# Mutating a nanobody against a Mesomycoplasma Smr/MutS family protein

The target is a Smr/MutS family protein from Mesomycoplasma, possibly a single domain of it.

Target sequence: MNNNWDRKYTIDLHGQNSDDAIIKLSNALFSFSNNENLDELEIIVGKGTGVLKIFIRDFLEKEGHFFIETEERDSFIVLKNNLKW

Starting nanobody, numbered sequentially along the chain: QVQLQESGGGVVGPGGSLRLACAFSGRTSSINIYAWFRQTPGEERDFVAAIGSGNGDTSYGDFVEGRFTITRDNAKNTVNLQMNFLKPEDTADYYCAARRYYTYDDYTEYWGQGTQVTVSS

The two are predicted to dock like this:
């Protein structure tokens, strides 16, 4: 049993166009960065055509976030510099 | 399965340097992230550094202040931590860890047994 509540946060961008997705992502990243109780942000992009995935990856790289892509390749996980494993 | 083994710990004077190595073996191609943590008895574990397996991006805990560098050596199957300008407060057990994220909620976590670093006055 975890000794605290979930330190993970999830947003779901699958099926959204790039303009709407970036707005939602930018808001989530800002909130994530300013919430000391969150360690990981999951960004669900889905498997679709891959256009959204490429766009989100480029955005995260350009912004300088530390992130990984899950093995299923349907989401990104953004990680903070205060990891607790 | 994946196994991690740290080496390179020891005793050094303030301002000195040490290079830690984490040898990994097994089915490591699916590891997303390798990390170093440290722990002093009676305290919570502190994040030191991480390196992503994809593009090799790195992240460091705030206390590192540019003094440590994490790298991956594909030829030796190691993740290394170069530690420079060591201070007494860097004294701790240093642990190598890794995660494989299958999905966000489905991951496996691997830990080494640790290597002691002592910085004495």
């Amino acid at each position: 049993m975890n000794n605290n509540w979930d330190r993970k946060y999830t947003i779901d961008l699958h099926g959204q166009n790039s303009d709407d997705a970036i707005i939602k992502l930018s808001n989530a990243l800002f909130s994530f960065s300013n919430n000391e109780n969150l360690d990981e942000l999951e960004i669900i992009v889905g498997k679709g055509t891959g256009v959204l995935k490429i766009f989100i990856r480029d955005f995260l790289e350009k912004e300088g976030h530390f992130f990984i892509e899950t093995e299923e390749r349907d989401s990104f996980i953004v990680l903070k510099n205060n990891l607790k494993w | 399965q994946v196994q991690l083994q740290e080496s390179g710990g020891g005793v050094v004077g303030p301002g000195g340097s040490l290079r830690l190595a984490c040898a990994f073996s097994g089915r490591t191609s699916s590891i997303n992230i390798y990390a170093w943590f440290r722990q002093t008895p009676g305290e919570e574990r502190d994040f030191v550094a991480a390196i992503g397996s994809g593009n090799g991006d790195t992240s460091y805990g705030d206390f590192v202040e540019g003094r440590f560098t994490i790298t991956r050596d594909n030829a030796k199957n190691t993740v290394n931590l170069q530690m420079n300008f060591l201070k007494p407060e860097d004294t701790a057990d240093y642990y190598c860890a890794a995660r494989r994220y299958y999905t966000y909620d489905d991951y496996t976590e691997y830990w080494g047994q640790g290597t002691q670093v002592t910085v004495s006055s």

All structures and binding changes here are computed predictions, and none has been checked by experiment.

## Design 1: A97->L + R100->H

The starting nanobody is the first template, the best design so far. In its CDR3 loop, A97 rests against target W85 and R100 forms a salt bridge with target E71. What do leucine and histidine do here?

Prediction: The design comes out far behind, with no reliable binding pose. Leucine may crowd W85, and a mostly neutral histidine is a weak partner for glutamate, but the two effects cannot be separated.

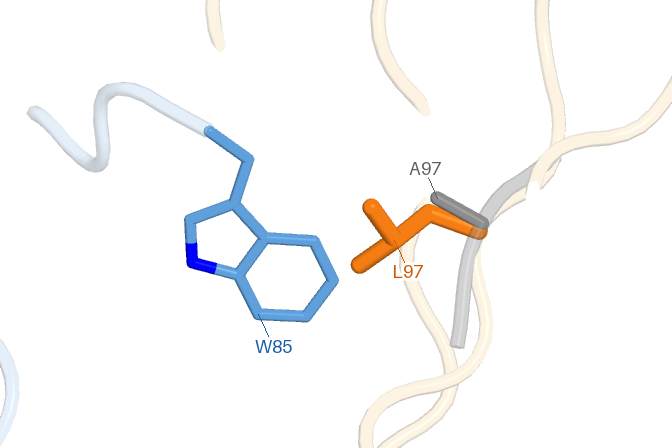
A97->L beside target W85, overlaid on the template's pose, with the old side chain gray, the new one orange and the target blue. These views use one predicted model apiece and draw its polar contacts as dashes; a bond that most other predictions lack is treated as absent in the text.

## Design 2: N32->D + R100->K

N32, in CDR1, touches target I68 and hydrogen bonds to the backbone of target E69. R100 pairs with target E71. How do two similarly shaped replacements fare?

Prediction: The modelled interface is about as good as before, and the template stays. D32 keeps I68 but loses the hydrogen bond, while K100 finds no lasting partner. New contacts, from binder Y101 to target E40 and binder Y107 to target N2, may offset these and other losses.

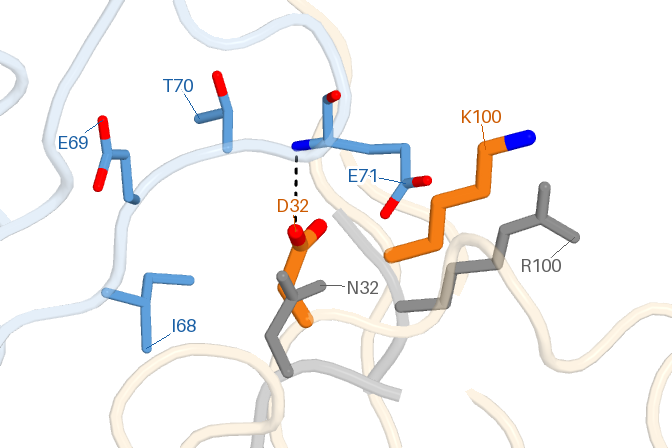
N32->D + R100->K near target I68, E69 and E71.

## Design 3: Y102->R + D105->N

In CDR3, Y102 lies against target E71 and E72 and hydrogen bonds with both. D105 has no steady contact. What follows from making the loop more positive?

Prediction: This is a better predicted binder and becomes the template. R102 keeps the backbone-to-backbone hydrogen bonds with both glutamates and adds a salt bridge to E72, while N105 has no regular partner. Adding a positive charge and removing a negative one probably suits this acidic patch, though neither mutation can take sole credit.

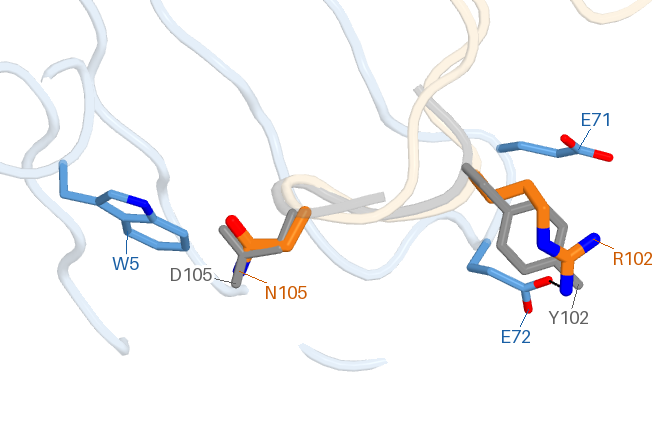
Y102->R + D105->N with target W5, E71 and E72.

## Design 4: I33->Q + R102->F

I33, in CDR1, sits against the rings of target F66 and W85, and R102 is paired with target E72. What if the first turns polar and the second aromatic?

Prediction: The modelled interface deteriorates sharply, and the nanobody docks differently. Q33 keeps W85 and hydrogen bonds to the backbone of target L83, but leaves F66. F102 only grazes target I68 and I77. Giving up both a hydrophobic contact and a charge pair probably undermines the earlier pose.

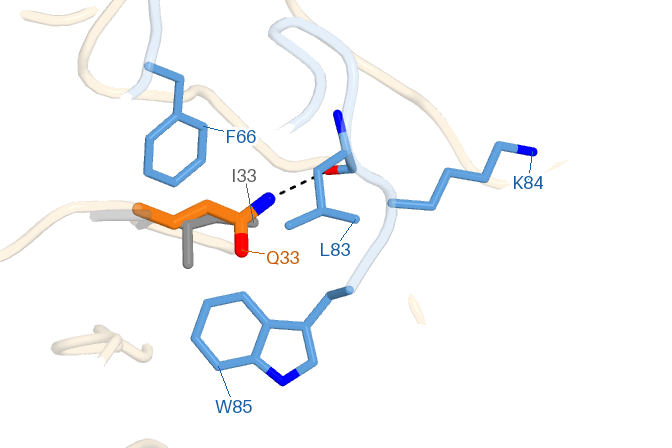
I33->Q near target F66, L83 and W85, with the template overlaid on the variant's pose.

## Design 5: R102->F

R102 has backbone hydrogen bonds with target E71 and E72, plus the salt bridge to E72. What does phenylalanine do on its own?

Prediction: The design comes out behind. F102 leans on E71 and keeps the backbone bond with E72, but cannot form a salt bridge, which likely explains the loss. The drop is smaller than in design 4, suggesting that I33->Q did additional harm there.

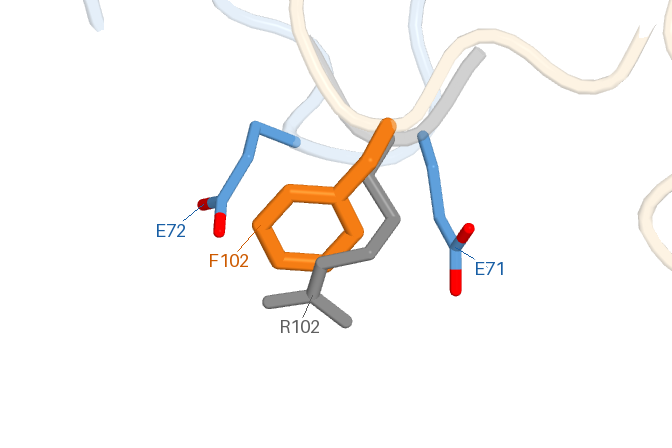
R102->F beside target E71 and E72.

## Design 6: R100->K

Binder R100 forms a salt bridge with target E71. Is lysine, with the same charge, equivalent?

Prediction: It makes a poorer predicted binder. K100 hardly reaches E71, and binder T103 loses contact with target E72, although binder R99 gains a salt bridge to target E40. Arginine's longer reach and broader charged tip probably matter here. Design 2 absorbed the same mutation, but with a second change and an earlier template.

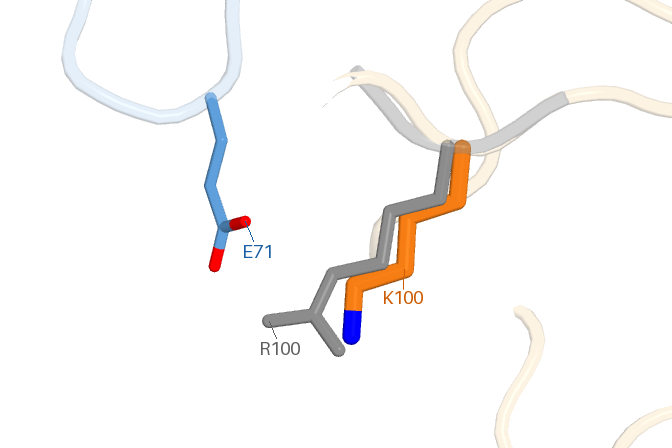
R100->K beside target E71.

## Design 7: R102->Y + Y104->F

R102 bonds with target E71 and E72. Y104, also in CDR3, lies across target K8, E40, E42 and I77 and hydrogen bonds to E40. What comes of restoring one tyrosine and removing the other's hydroxyl?

Prediction: The modelled interface deteriorates. Y102 only brushes target T70, E71 and E72. F104 keeps its neighbours and adds target L41, but loses the hydrogen bond. Either polar loss could be responsible, and the result fits design 5 in favoring arginine over an aromatic ring at 102.

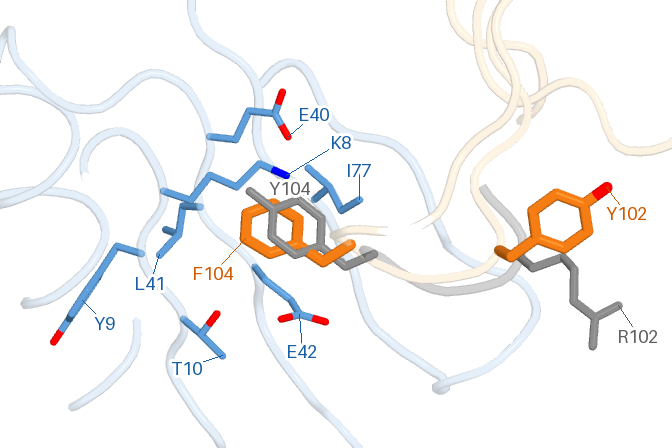
R102->Y + Y104->F with target K8, E40, L41, E42 and I77.

## Design 8: R99->E + Y101->D

In CDR3, R99 lies against target W85. Y101 covers target I68, T70 and I77 and shares a backbone hydrogen bond with target E71. How do two acidic residues fare?

Prediction: The design falls far behind, and no dependable pose emerges. The likely reasons are repulsion from the target's glutamates and the loss of a ring that covered hydrophobic side chains.

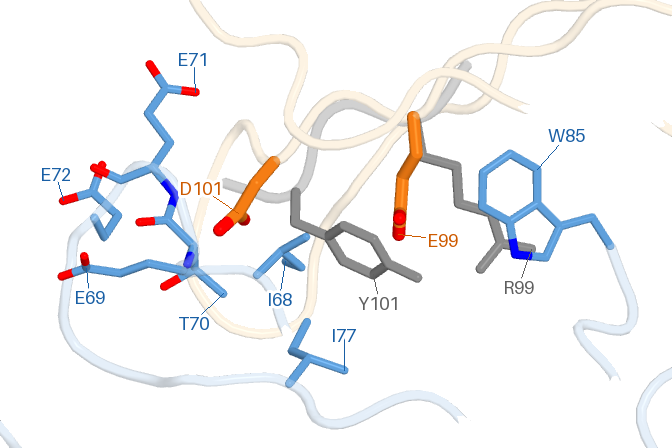
R99->E + Y101->D overlaid on the template's pose, near target I68, T70, E71, I77 and W85.

## Design 9: D106->S

D106, further along CDR3, makes no lasting contact with the target. Does swapping it for a small, neutral serine matter?

Prediction: The design comes out ahead and becomes the template. The pose shifts, with S106 touching target M1 and hydrogen bonding through its backbone to target R73. Binder R99 gains a salt bridge to target E40, and binder N55 and S59 bond to the target backbone at F67 and N81. Some contacts go, including those of binder R100 and Y101 with target E71. Shedding a negative charge may let the loop settle differently against an acidic surface.

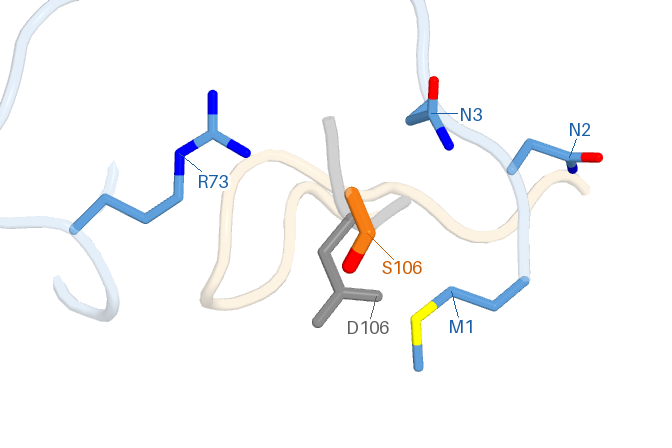
D106->S near target M1, N2, N3 and R73, with the earlier binder overlaid on the new pose.

## Design 10: G52->V

G52, in CDR2, makes only glancing contact with target I68. What happens when it gains a branched, hydrophobic side chain?

Prediction: This is a much poorer predicted binder, with no trustworthy pose. Valine takes more room and restricts the backbone more than glycine, which this template may not accommodate.

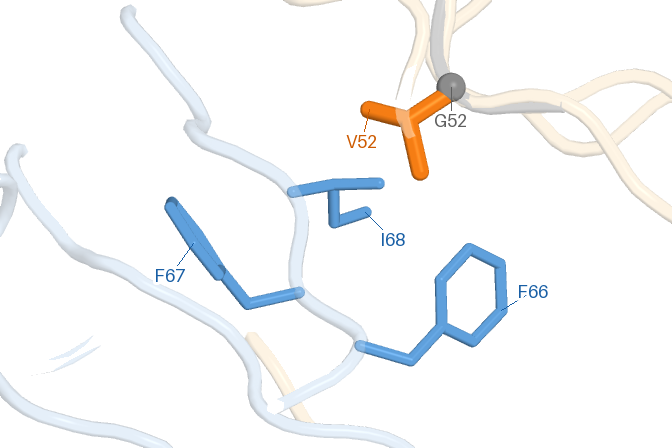
G52->V overlaid on the template's pose, near target F66, F67 and I68.

## Design 11: N32->D + G52->V

Binder N32 touches target I68 and hydrogen bonds to the backbone of target E69, while G52 skims I68. How do aspartate and valine behave together?

Prediction: The modelled interface improves, and this design becomes the template. V52 nestles against target F66 and I68, and binder I33 now reaches I68 too. D32 keeps I68 but loses its hydrogen bond, as does binder N55 with target F67.

Fuller coverage of the hydrophobic patch is a plausible benefit, yet valine alone was strongly disfavored. Releasing the bond at 32 might make room for it, but the contacts do not settle why the pair works.

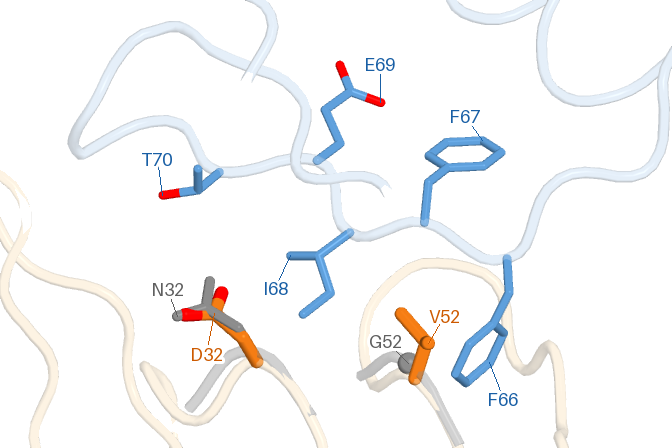
N32->D + G52->V with target F66, I68 and E69.

## Design 12: R99->I + Y107->S

R99 now both pairs with target E40 and lies against target W85. Y107, in CDR3, runs along target N2, N3 and N4, with a backbone hydrogen bond to N2. What do smaller, uncharged residues do?

Prediction: The design lands far behind, and its placement on the target is uncertain. Isoleucine cannot form the salt bridge, and serine offers much less surface to the target's N-terminus. Either could account for the drop.

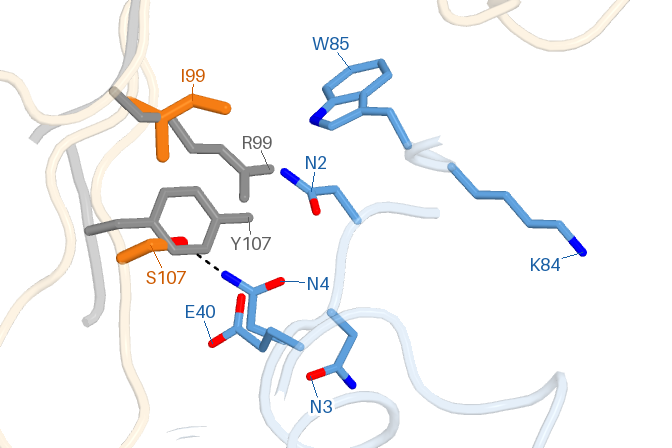
R99->I + Y107->S with target N2, N3, N4, E40 and W85.

## Design 13: R99->I + N105->E

R99 spans target E40 and W85. In this template, N105 touches target W5, bonds to it through its own backbone, and hydrogen bonds to target K8. What if isoleucine at 99 comes with glutamate at 105?

Prediction: The modelled interface deteriorates badly, leaving no credible pose. Glutamate could in principle pair with K8, but it also adds negative charge near target E42. Losing R99, a change shared with design 12, may be enough by itself.

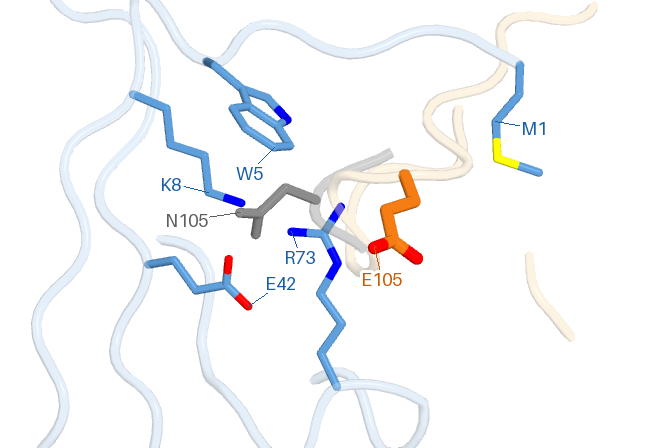
N105->E overlaid on the template's pose, near target W5, K8 and E42.

## Design 14: I33->Q + R100->I

I33 now contacts target F66, I68 and W85, and R100 has a salt bridge with target E72. What if the hydrophobic position becomes polar and the charged one hydrophobic?

Prediction: The result is a far poorer predicted binder that never settles into a clear pose. Both look like mismatches, with an amide among nonpolar side chains and a hydrocarbon facing a glutamate, but their shares are unknown.

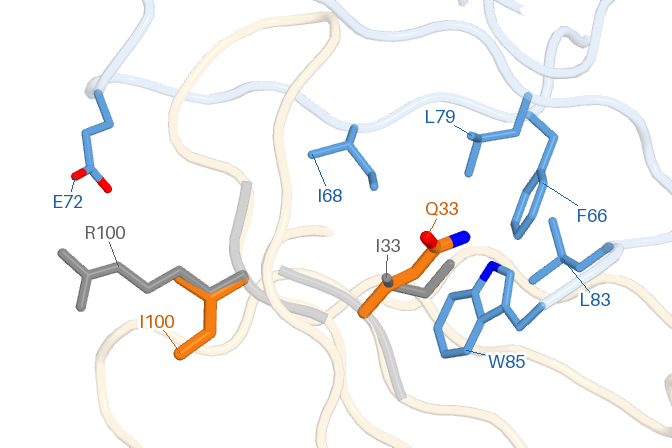
I33->Q + R100->I overlaid on the template's pose, near target F66, I68, E72 and W85.

## Design 15: V52->P

Binder V52 sits against target F66 and I68. How does proline, similar in size but more rigid, compare?

Prediction: The two come out roughly level, so the template keeps valine. P52 holds I68 but not F66, and binder D32, D57 and S59 each give up some packing. New hydrogen bonds may compensate, from binder D32 to the backbone of target E71 and from binder N55 to target E69.

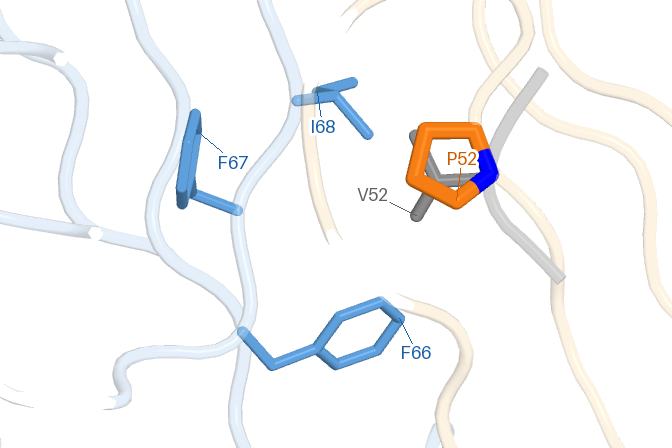
V52->P beside target F66, F67 and I68.

## Design 16: R99->S

Binder R99 pairs with target E40 and lies against target W85. What does serine do here as the only mutation?

Prediction: The design comes out far behind, without a convincing pose. This isolates position 99. Serine has neither the charge for E40 nor the length to cover W85, and arginine probably matters because it supplies both. Its loss could also explain designs 8, 12 and 13.

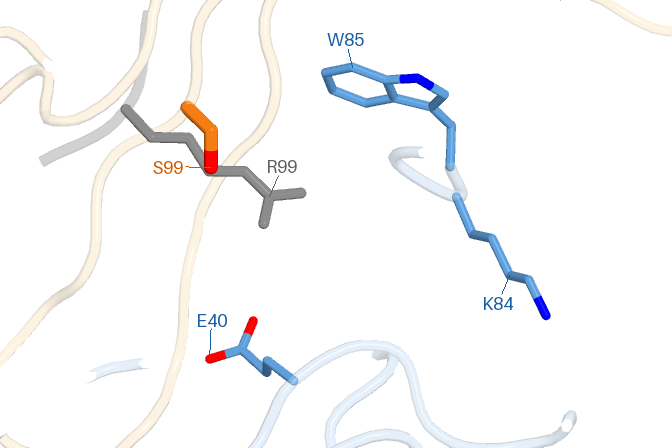
R99->S near target E40, K84 and W85.

## Design 17: E109->P

E109, near the end of CDR3, rests against target W85. What does proline do in its place?

Prediction: The modelled interface deteriorates greatly, even though P109 still touches W85. The losses lie elsewhere: binder R45 no longer bonds to the W85 backbone, binder R100 loses target E72, and binder Y101 loses its hydrogen bond to target E40. Proline's rigid backbone may distort the loop.

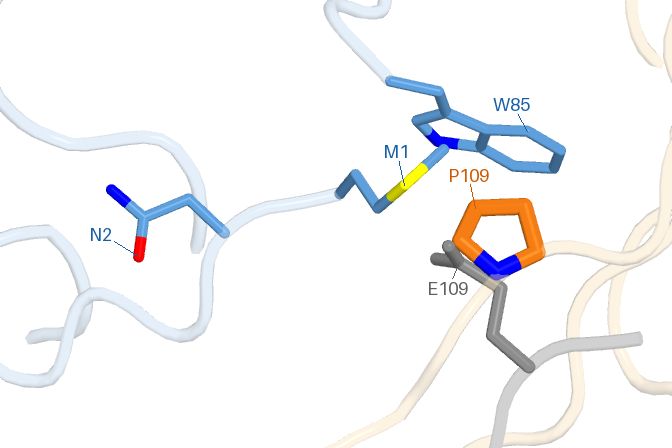
E109->P near target M1, N2 and W85.

## The final design

Design 11 is the best overall. It carries N32->D + G52->V + Y102->R + D105->N + D106->S, has a confidently modelled interface, and is a far better predicted binder than the starting nanobody.

Final sequence: QVQLQESGGGVVGPGGSLRLACAFSGRTSSIDIYAWFRQTPGEERDFVAAIVSGNGDTSYGDFVEGRFTITRDNAKNTVNLQMNFLKPEDTADYYCAARRYRTYNSYTEYWGQGTQVTVSS

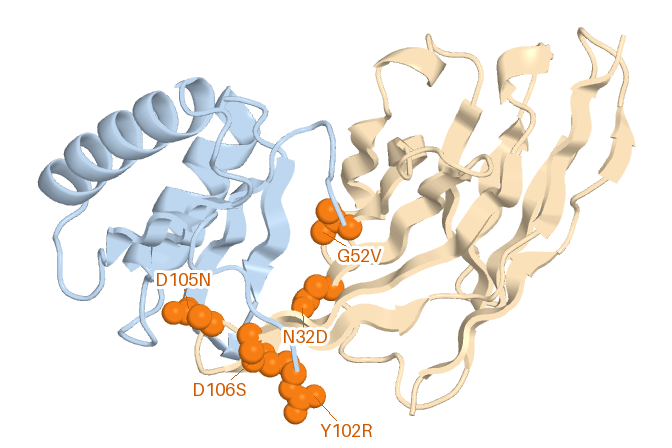
The whole final complex, with the target pale blue, the binder pale orange and the mutated side chains as orange spheres.

## What this target wants from a binder

The predictions favor hydrophobic coverage of target F66, I68 and W85. Binder I33 touches all three, and A35, F37, A97, E109 and W111 help enclose W85, though the framework contacts were never varied. Valine or proline suits position 52 when D32 is present.

Toward the target's glutamates, they favor arginine: binder R99 for E40 and W85, and R100 for E72. Arginine is also preferred to aromatic rings at 102, although in the final pose it contacts target M1 and R73 instead of E72. Binder Y101 and Y107 supply broad contacts, but were only replaced together with R99, so their own importance is uncertain. Neutral N105 and S106 sit against the target's N-terminal region.

The predictions argue against replacing R99, swapping R100 for lysine, putting glutamine at 33 or proline at 109, and adding acidic residues between 99 and 106. They also favor judging mutations in combination, since V52 is heavily penalized alone yet belongs to the best design alongside D32.